Mutations in a nanobody designed against guanylate kinase

The target is guanylate kinase from Eubacteriales, possibly a single domain of it: MNKLICLMGKSCTGKDTIYKRLVADKELNLNILVPYTTRPIRKNELSGIEYHFVSEEEYEKFALEGAILEDRAYNTAHGIWRYFTIRDEQMISSDGNYIYIGTLEAYNKLKEKLGDDKVLPVYIEVDDSIRIDRAVRREHKQAEPKFVEMCRRFLADTEDFSDENLEAAGIKDRFRNEDLDECLSEVKAYIVRNTIGHQG

The starting nanobody, numbered sequentially like the target and not by an antibody scheme, is: QVQLQESGGGLVQAGGSLRLSCAASGNPEDLAFMGWYRQAPGKEREFVAAILLNGNTNYADSVKGRFTISRDNAKNTVYLQMNSLKPEDTAVYYCASWKGEYWGQGTQVTVSS

Co-folded model of the target and the binder:
Amino acid sequence: MNKLICLMGKSCTGKDTIYKRLVADKELNLNILVPYTTRPIRKNELSGIEYHFVSEEEYEKFALEGAILEDRAYNTAHGIWRYFTIRDEQMISSDGNYIYIGTLEAYNKLKEKLGDDKVLPVYIEVDDSIRIDRAVRREHKQAEPKFVEMCRRFLADTEDFSDENLEAAGIKDRFRNEDLDECLSEVKAYIVRNTIGHQG
Amino acid sequence: QVQLQESGGGLVQAGGSLRLSCAASGNPEDLAFMGWYRQAPGKEREFVAAILLNGNTNYADSVKGRFTISRDNAKNTVYLQMNSLKPEDTAVYYCASWKGEYWGQGTQVTVSS
């Protein structure tokens, strides 16, 4: 593995659209990293896409084998839900570049395990006024709008990606997504500058 | 708008082989991640294999070494070569693009013992 690119941002920053565009970019030649979770799969999710959805017993097996690269656990009303990354020896030994959408916590832990020179952060931001407007519009399009949950997510993202936490994590560059094409151009240039183009 | 059409399913004896095809059209971004999923009777739909635009692949452990996913980017077609088939491979196989936002109609694969 040459670089692991960690794409981050609060909800409604357009990071999912940026992710798709980067993965489809032939010049970047990126591979995707799919994280693991023990939370139940949702109706419109598929294992192998958003997450590998696994049981607690499978998590424990990975832990005993020493395969867990990083993990996080959250207490929920439904028990403990885990999110984690598995040490894939083909990924680690390859010369390729990898990308995933991650949390700041996952980025910090991956940086600790793989080294600062191996994990490249890409933080996407948008003014909160634009972000809340997008969130409200998206929620209105839902069959059953849940505005209280939307607000809870907005506040949770604000806390998780506070300026204080971003500074503590060493995030020095922020990519503003007010114009998608300009943001993509800047992110692509950043990735190119910080990766040694490598075709295994 | 993504359209996916599978072909190549059928009945085969255990130990046999089949090759599935998925003809795809649509926005290149939505086709950058293509995959095969399967659903056996009474079971949840499960991941089988995926392939990125750059040719990199990922497989479920249950099929690793027996199945090979490939793509022809000029034809926007994804293939699943299934070798050493077992009765437990019996399922409806679905072609899917990015996050399962788009699905084909599925093709039946039946492996007789």
């Amino acid at each position: 593995m040459n670089k692991l690119i960690c794409l981050m941002g609060k909800s409604c920053t357009g990071k999912d659209t940026i992710y798709k565009r980067l993965v489809a970019d032939k010049e970047l030649n990126l591979n995707i990293l799919v994280p693991y979770t023990t939370r139940p799969i949702r109706k419109n999710e598929l294992s192998g896409i958003e997450y590998h959805f696994v049981s607690e017993e499978e998590y424990e097996k990975f832990a005993l084998e020493g395969a867990i690269l990083e993990d996080r656990a959250y207490n929920t009303a439904h028990g403990i839900w885990r999110y984690f990354t598995i040490r894939d020896e083909q990924m680690i030994s390859s010369d390729g570049n990898y990308i995933y959408i991650g949390t700041l916590e996952a980025y910090n832990k991956l940086k600790e395990k793989l080294g600062d020179d191996k994990v490249l952060p890409v933080y996407i931001e948008v003014d909160d006024s634009i972000r809340i407007d997008r969130a409200v519009r998206r929620e209105h399009k839902q069959a059953e709008p849940k505005f209280v949950e939307m607000c809870r997510r907005f506040l949770a993202d604000t806390e998780d990606f506070s300026d204080e936490n971003l500074e503590a994590a060493g995030i020095k560059d922020r990519f503003r997504n007010e114009d998608l094409d300009e943001c993509l151009s800047e992110v692509k240039a950043y990735i190119v500058r910080n990766t040694i183009g490598h075709q295994g | 708008q993504v359209q996916l059409q599978e072909s190549g399913g059928g009945l085969v004896q255990a130990g046999g082989s089949l090759r599935l095809s998925c003809a795809a059209s649509g926005n290149p971004e939505d086709l950058a991640f293509m995959g095969w999923y399967r659903q056996a009777p009474g079971k949840e739909r499960e991941f089988v294999a995926a392939i990125l635009l750059n040719g990199n692949t990922n497989y479920a452990d249950s099929v690793k070494g027996r199945f090979t996913i490939s793509r022809d980017n000029a034809k926007n077609t994804v293939y699943l070569q299934m070798n050493s088939l077992k009765p437990e491979d019996t399922a409806v196989y679905y072609c899917a693009s990015w996050k399962g936002e788009y699905w084909g109609q599925g093709t039946q694969v039946t492996v007789s013992s």

All structures and binding outcomes described here are computed predictions, not measurements.

(1) Engineered into CDR2 of the starting sequence, the L53Y mutation is predicted to leave binding about the same. Leucine rests against target K26. Tyrosine keeps that contact, reaches target A24 and hydrogen-bonds to the backbone of target D25, but these additions bring no clear benefit. The parent sequence is unchanged.

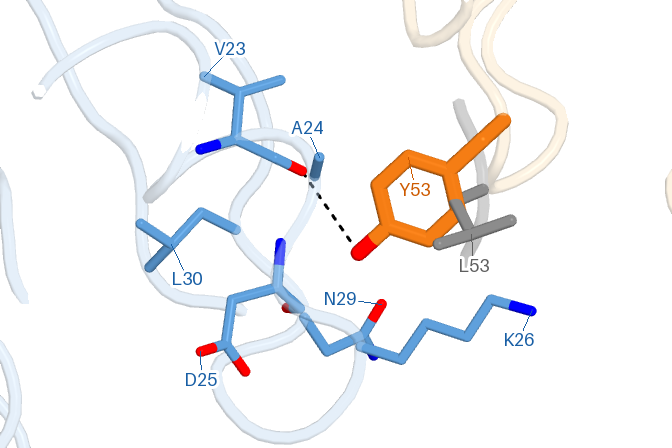
Close-up of L53Y near target A24, D25 and K26, with the old side chain in gray, the new one in orange and target residues in blue. The close-ups each come from a single predicted structure, whose polar contacts are dashed; the text follows the consensus of the predictions, so the two can differ.

(2) Once L53Y and the CDR3 mutation K99F are introduced together, the modelled interaction strengthens greatly. Y53 makes the same contacts as before. K99 lies against target I49 and E50, whereas F99 packs on target K20, whose long hydrocarbon stem can support an aromatic ring. Binder L52 gains a contact with target V23, while binder D30 loses its salt bridge to K20. Since L53Y alone is neutral, K99F probably supplies the gain, though it may need the tyrosine. This mutant becomes the parent sequence.

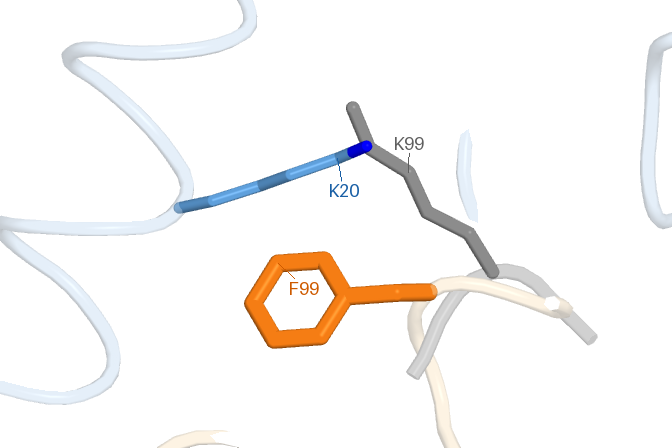
K99F beside target K20, with the old binder laid onto the new pose.

(3) The CDR2 mutation N56V is flagged for a large predicted loss of affinity. In the parent, N56 lies against target N31 and hydrogen-bonds to target Q90 and the backbone of target I32. The mutant cannot be placed on the target with confidence. Valine's side chain cannot form hydrogen bonds, so the asparagine amide probably helps anchor CDR2 to this strand. N56 is retained.

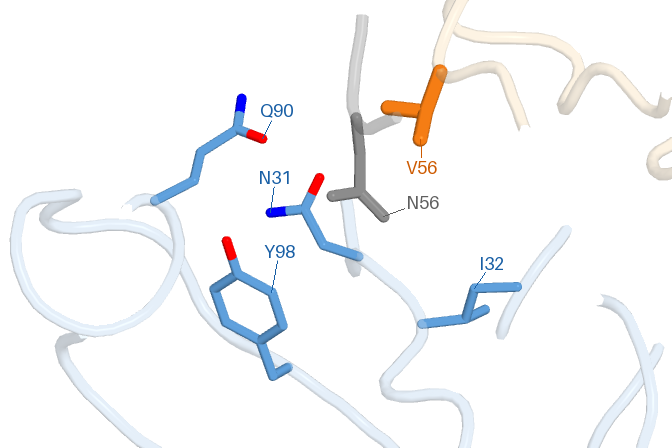
N56V among target N31, I32, Q90 and Y98.

(4) The F99G mutant appears, in the prediction, to bind much less strongly than the parent sequence. Glycine gives up the packing on target K20 and only grazes target N44, L46 and I49. Binder Y53 also loses its contacts with target A24 and D25. Removing the ring probably both empties part of the interface and makes CDR3 more flexible. F99 stays.

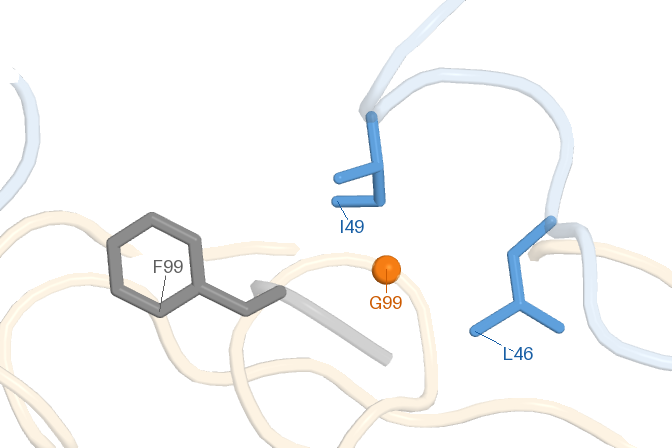
F99G near target L46 and I49, with the old binder laid onto the new pose.

(5) Placed in CDR1 of the parent sequence, the M34I mutation is expected to preserve binding. Neither methionine nor isoleucine makes lasting contact with the target. This position usually points into a nanobody's core, where one hydrophobic residue can often replace another. The parent is unchanged.

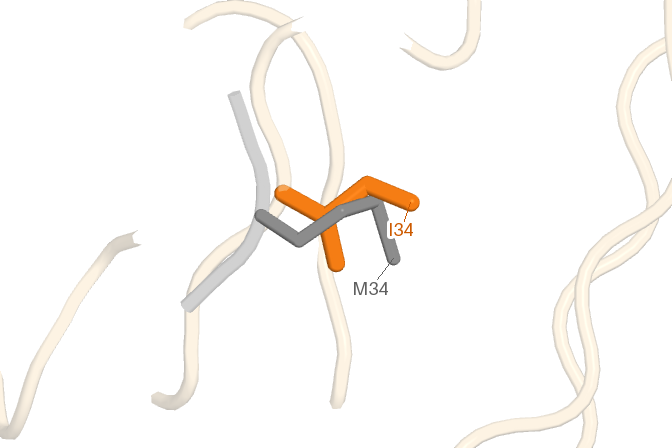
M34I, with no target residue close enough to be drawn.

(6) With P28E, F33W and M34I introduced together in CDR1, the predicted interaction strengthens. P28 has no stable partner, whereas E28 forms a salt bridge with target K26. F33 packs on target I32 and I49, while the larger W33 packs on I49 alone. I34 still makes no contact, and binder E29 regains packing against target R21. M34I is neutral by itself, so the new charge pair and the tryptophan are the likelier contributors, but this mutant does not separate them. All three mutations enter the parent sequence.

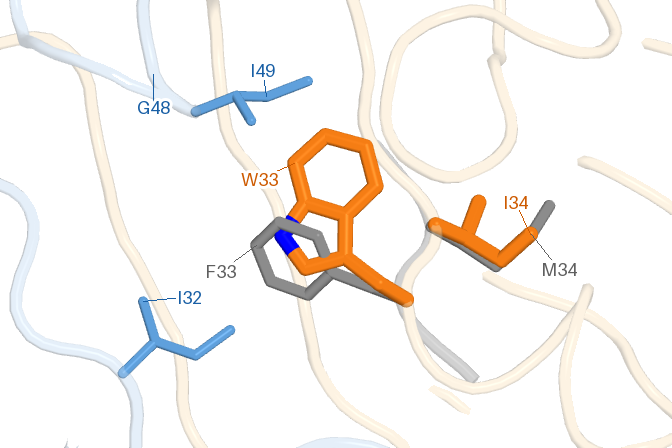
F33W and M34I, shown with target I32, G48 and I49.

(7) The combination of E29W, Y53E and G100Y is flagged for a large drop in computed affinity. Binder E29 packs on target R21 and forms a salt bridge with it, whereas W29 merely brushes target A24. E53 makes a salt bridge with target K26 but surrenders the tyrosine's packing and its hydrogen bond to the target D25 backbone. Y100 packs on target L46 and I49, which glycine hardly reaches. The losses at 29 and 53 may outweigh the new contacts, although no single mutation can be blamed. None is kept.

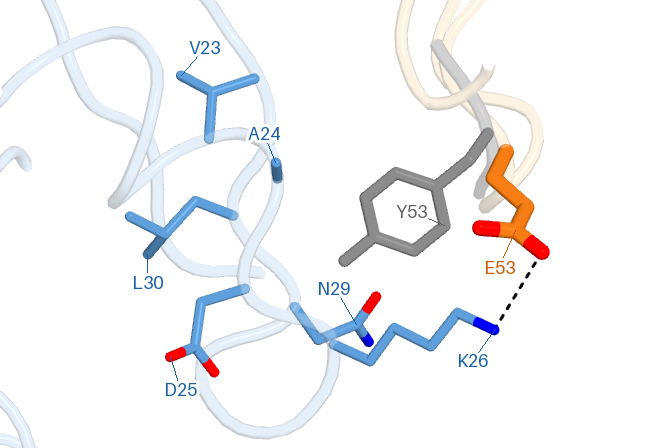
Y53E near target A24, D25 and K26.

(8) It seems that the mutant carrying Y53L and N58G, both in CDR2, binds far less strongly in the model than the parent sequence. L53 still packs on target A24 and K26 but lacks the hydrogen bond to D25. The faint contact of N58 with target I32 and V34 disappears. The binder shifts, separating its W33 from target I49 and its framework residues Y37 and F47 from target S47. Leucine and tyrosine were interchangeable in mutant 1, so glycine may be destabilizing the end of CDR2, but the background now differs and N58G is not tested alone. The parent is retained.

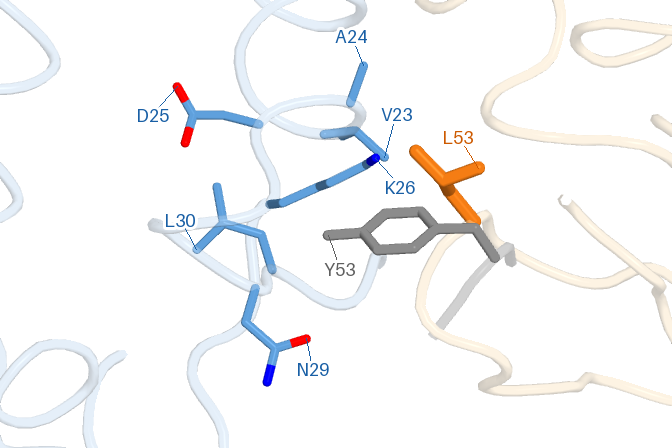
Y53L near target A24, D25 and K26.

(9) Engineered into the parent sequence, the E28I mutation is predicted to loosen binding greatly. The salt bridge to target K26 is lost, and isoleucine only skims target A24. Farther away, binder Y37 and F47 lose contacts with the target loop at S47 and G48. This single change suggests that the charge pair helps hold the whole binder in place, and supports a role for P28E in mutant 6. E28 stays.

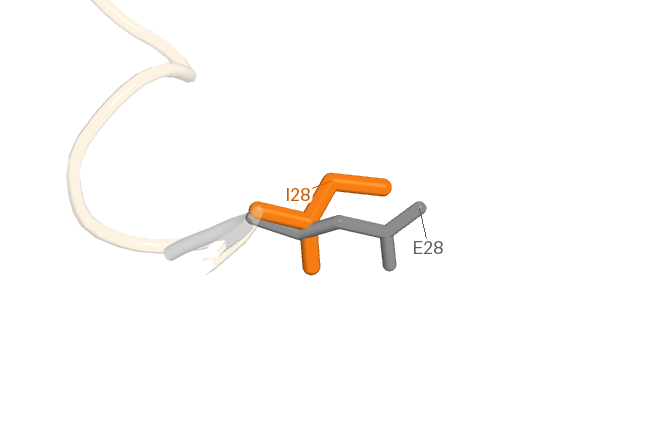
E28I, with the old binder laid onto the new pose and no target residue close enough to be drawn.

(10) Once E29D, L52G and G100L are introduced, the modelled interaction weakens sharply. D29 keeps the negative charge but loses the salt bridge to target R21, perhaps because it is shorter than glutamate. G52, in CDR2, abandons the leucine's hydrophobic packing on target V23 and I32. L100 packs on target L46 and I49, while binder W33 moves from I49 toward V23 and I32. As in mutant 7, added bulk at 100 does not rescue the combination, and its own effect remains unknown. The parent is unchanged.

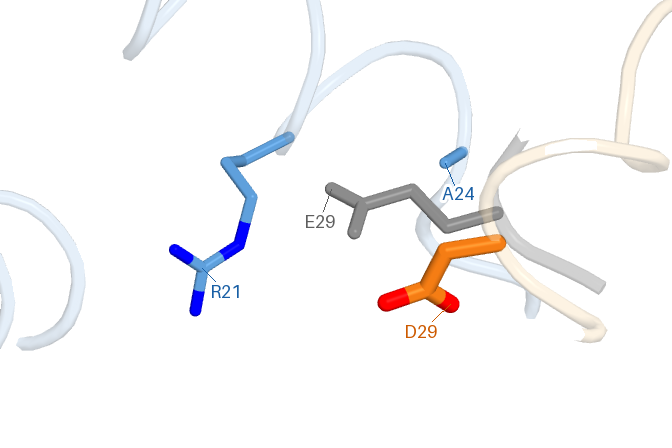
E29D near target R21 and A24.

(11) Taken together, N58G, W98Y and F99R are flagged for a large predicted loss of affinity. In this parent, binder W98 packs on target Y19, K20, I32 and I49, and binder F99 on target D16, Y19 and I49. The mutant has no reliable modelled placement, so its new contacts cannot be described. A smaller ring at 98 and a positive charge near target K20 could both disrupt the CDR3 packing, and N58G may also contribute. None is carried forward.

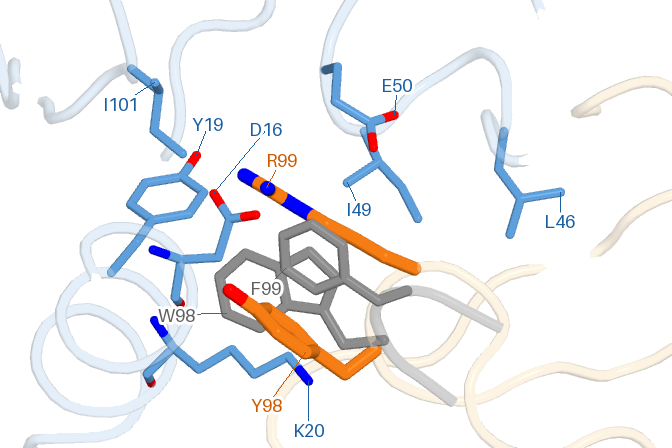
W98Y and F99R near target D16, Y19, K20 and I49, with the mutant laid onto the earlier design's pose.

(12) The mutant combining E28I with E101D in CDR3 is predicted to bind less strongly than the parent sequence. I28 again forfeits the salt bridge to target K26, while D101 preserves the one that glutamate makes with target K20. Binder E29 loses its packing on target R21. E28I is enough to account for a decline, though the contacts do not explain why this one is milder than in mutant 9. The parent is retained.

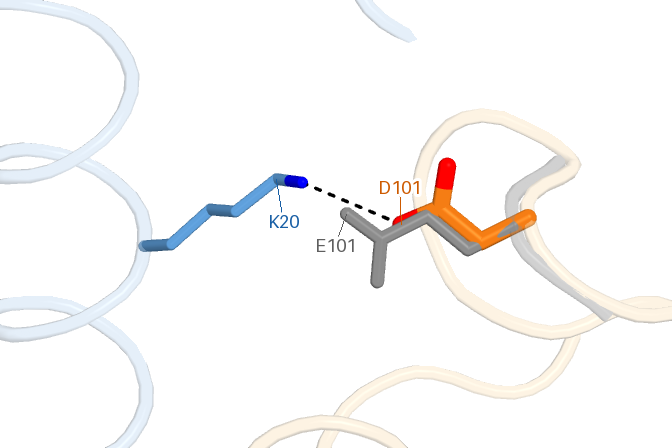
E101D beside target K20.

(13) Built into the parent sequence, the W33R and Y53L mutations loosen predicted binding. R33 hydrogen-bonds to the backbone of target G48 in place of the tryptophan's packing on I49. L53 keeps its contacts with target A24 and K26 but not the hydrogen bond to D25. Binder Y37 and F47 again lose contact with target S47. A ring may suit the nonpolar I49 better than a charged side chain does, but the two mutations are not separated here. Neither is kept.

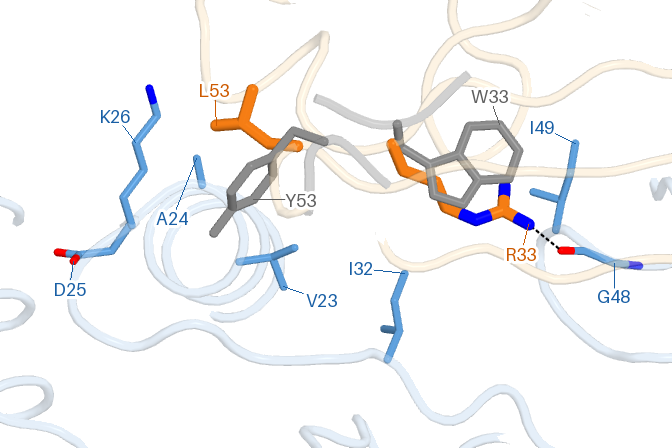
Y53L and W33R, shown with target A24, D25, K26, G48 and I49.

(14) Once E101T is introduced, the computed interaction strengthens. The salt bridge to target K20 is lost, and threonine makes no persistent contact of its own. The neighboring aromatics rearrange: binder W98 leaves target Y19 and I32 for R21 and A24, and binder F99 gains V23. The benefit is therefore probably indirect, with the smaller, neutral residue letting CDR3 settle more favorably on this target helix. The mutant becomes the parent sequence.

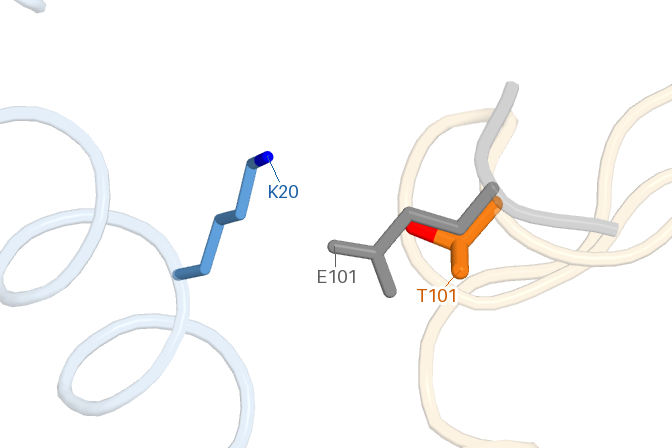
E101T beside target K20.

(15) The pairing of T57V in CDR2 with F99G is flagged for a loss of predicted affinity. T57 is only marginally in contact with target Q90, and valine has no stable partner. G99 gives up the ring's packing on target K20, V23 and I49 and just grazes L46 and I49. Binder W98 also slips off target R21 and A24. Given mutant 4, the missing phenylalanine is the likely cause, though T57V is not tested alone. The parent is retained.

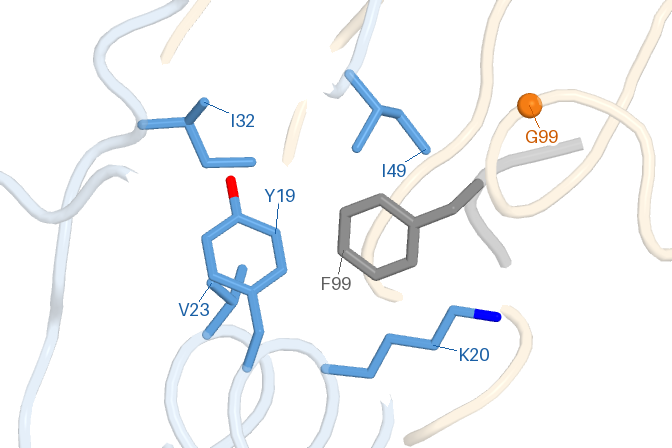
F99G near target K20, V23 and I49.

The best design overall is mutant 14, which carries P28E, F33W, M34I, L53Y, K99F and E101T. It has a confidently modelled interface and is predicted to bind far better than the starting nanobody. Its sequence is: QVQLQESGGGLVQAGGSLRLSCAASGNEEDLAWIGWYRQAPGKEREFVAAILYNGNTNYADSVKGRFTISRDNAKNTVYLQMNSLKPEDTAVYYCASWFGTYWGQGTQVTVSS

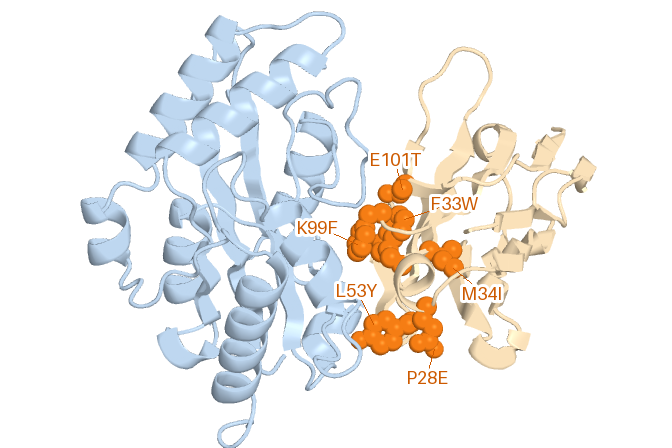
The whole final complex, with the target in pale blue, the binder in pale orange and side chains that differ from the start as orange spheres.

Against this target, the predictions favor aromatic packing on the helix bearing K20, R21, V23 and A24, supplied by binder W98 and F99, with polar anchors around it. Single mutations most clearly support phenylalanine at 99, glutamate at 28 for target K26, and asparagine at 56 for the strand at target N31 and I32. They also favor threonine over glutamate at 101, even at the cost of a salt bridge.

Evidence from combined mutations is less direct, but favors glutamate at 29 for target R21, leucine at 52 for target V23 and I32, and an aromatic at 33 for target I49. Tyrosine at 53 fits against target A24 to K26, though it brings no gain alone, and position 34 accepts methionine or isoleucine. Framework residues Y37, F47 and W103, never mutated here, cover the target loop from L46 to G48, and several mutants with weaker predicted binding lose contacts there. The predictions argue against hydrophobic replacements for E28 or N56, glycine at 99, and combinations that put glycine at 52 or 58 or arginine at 33 or 99.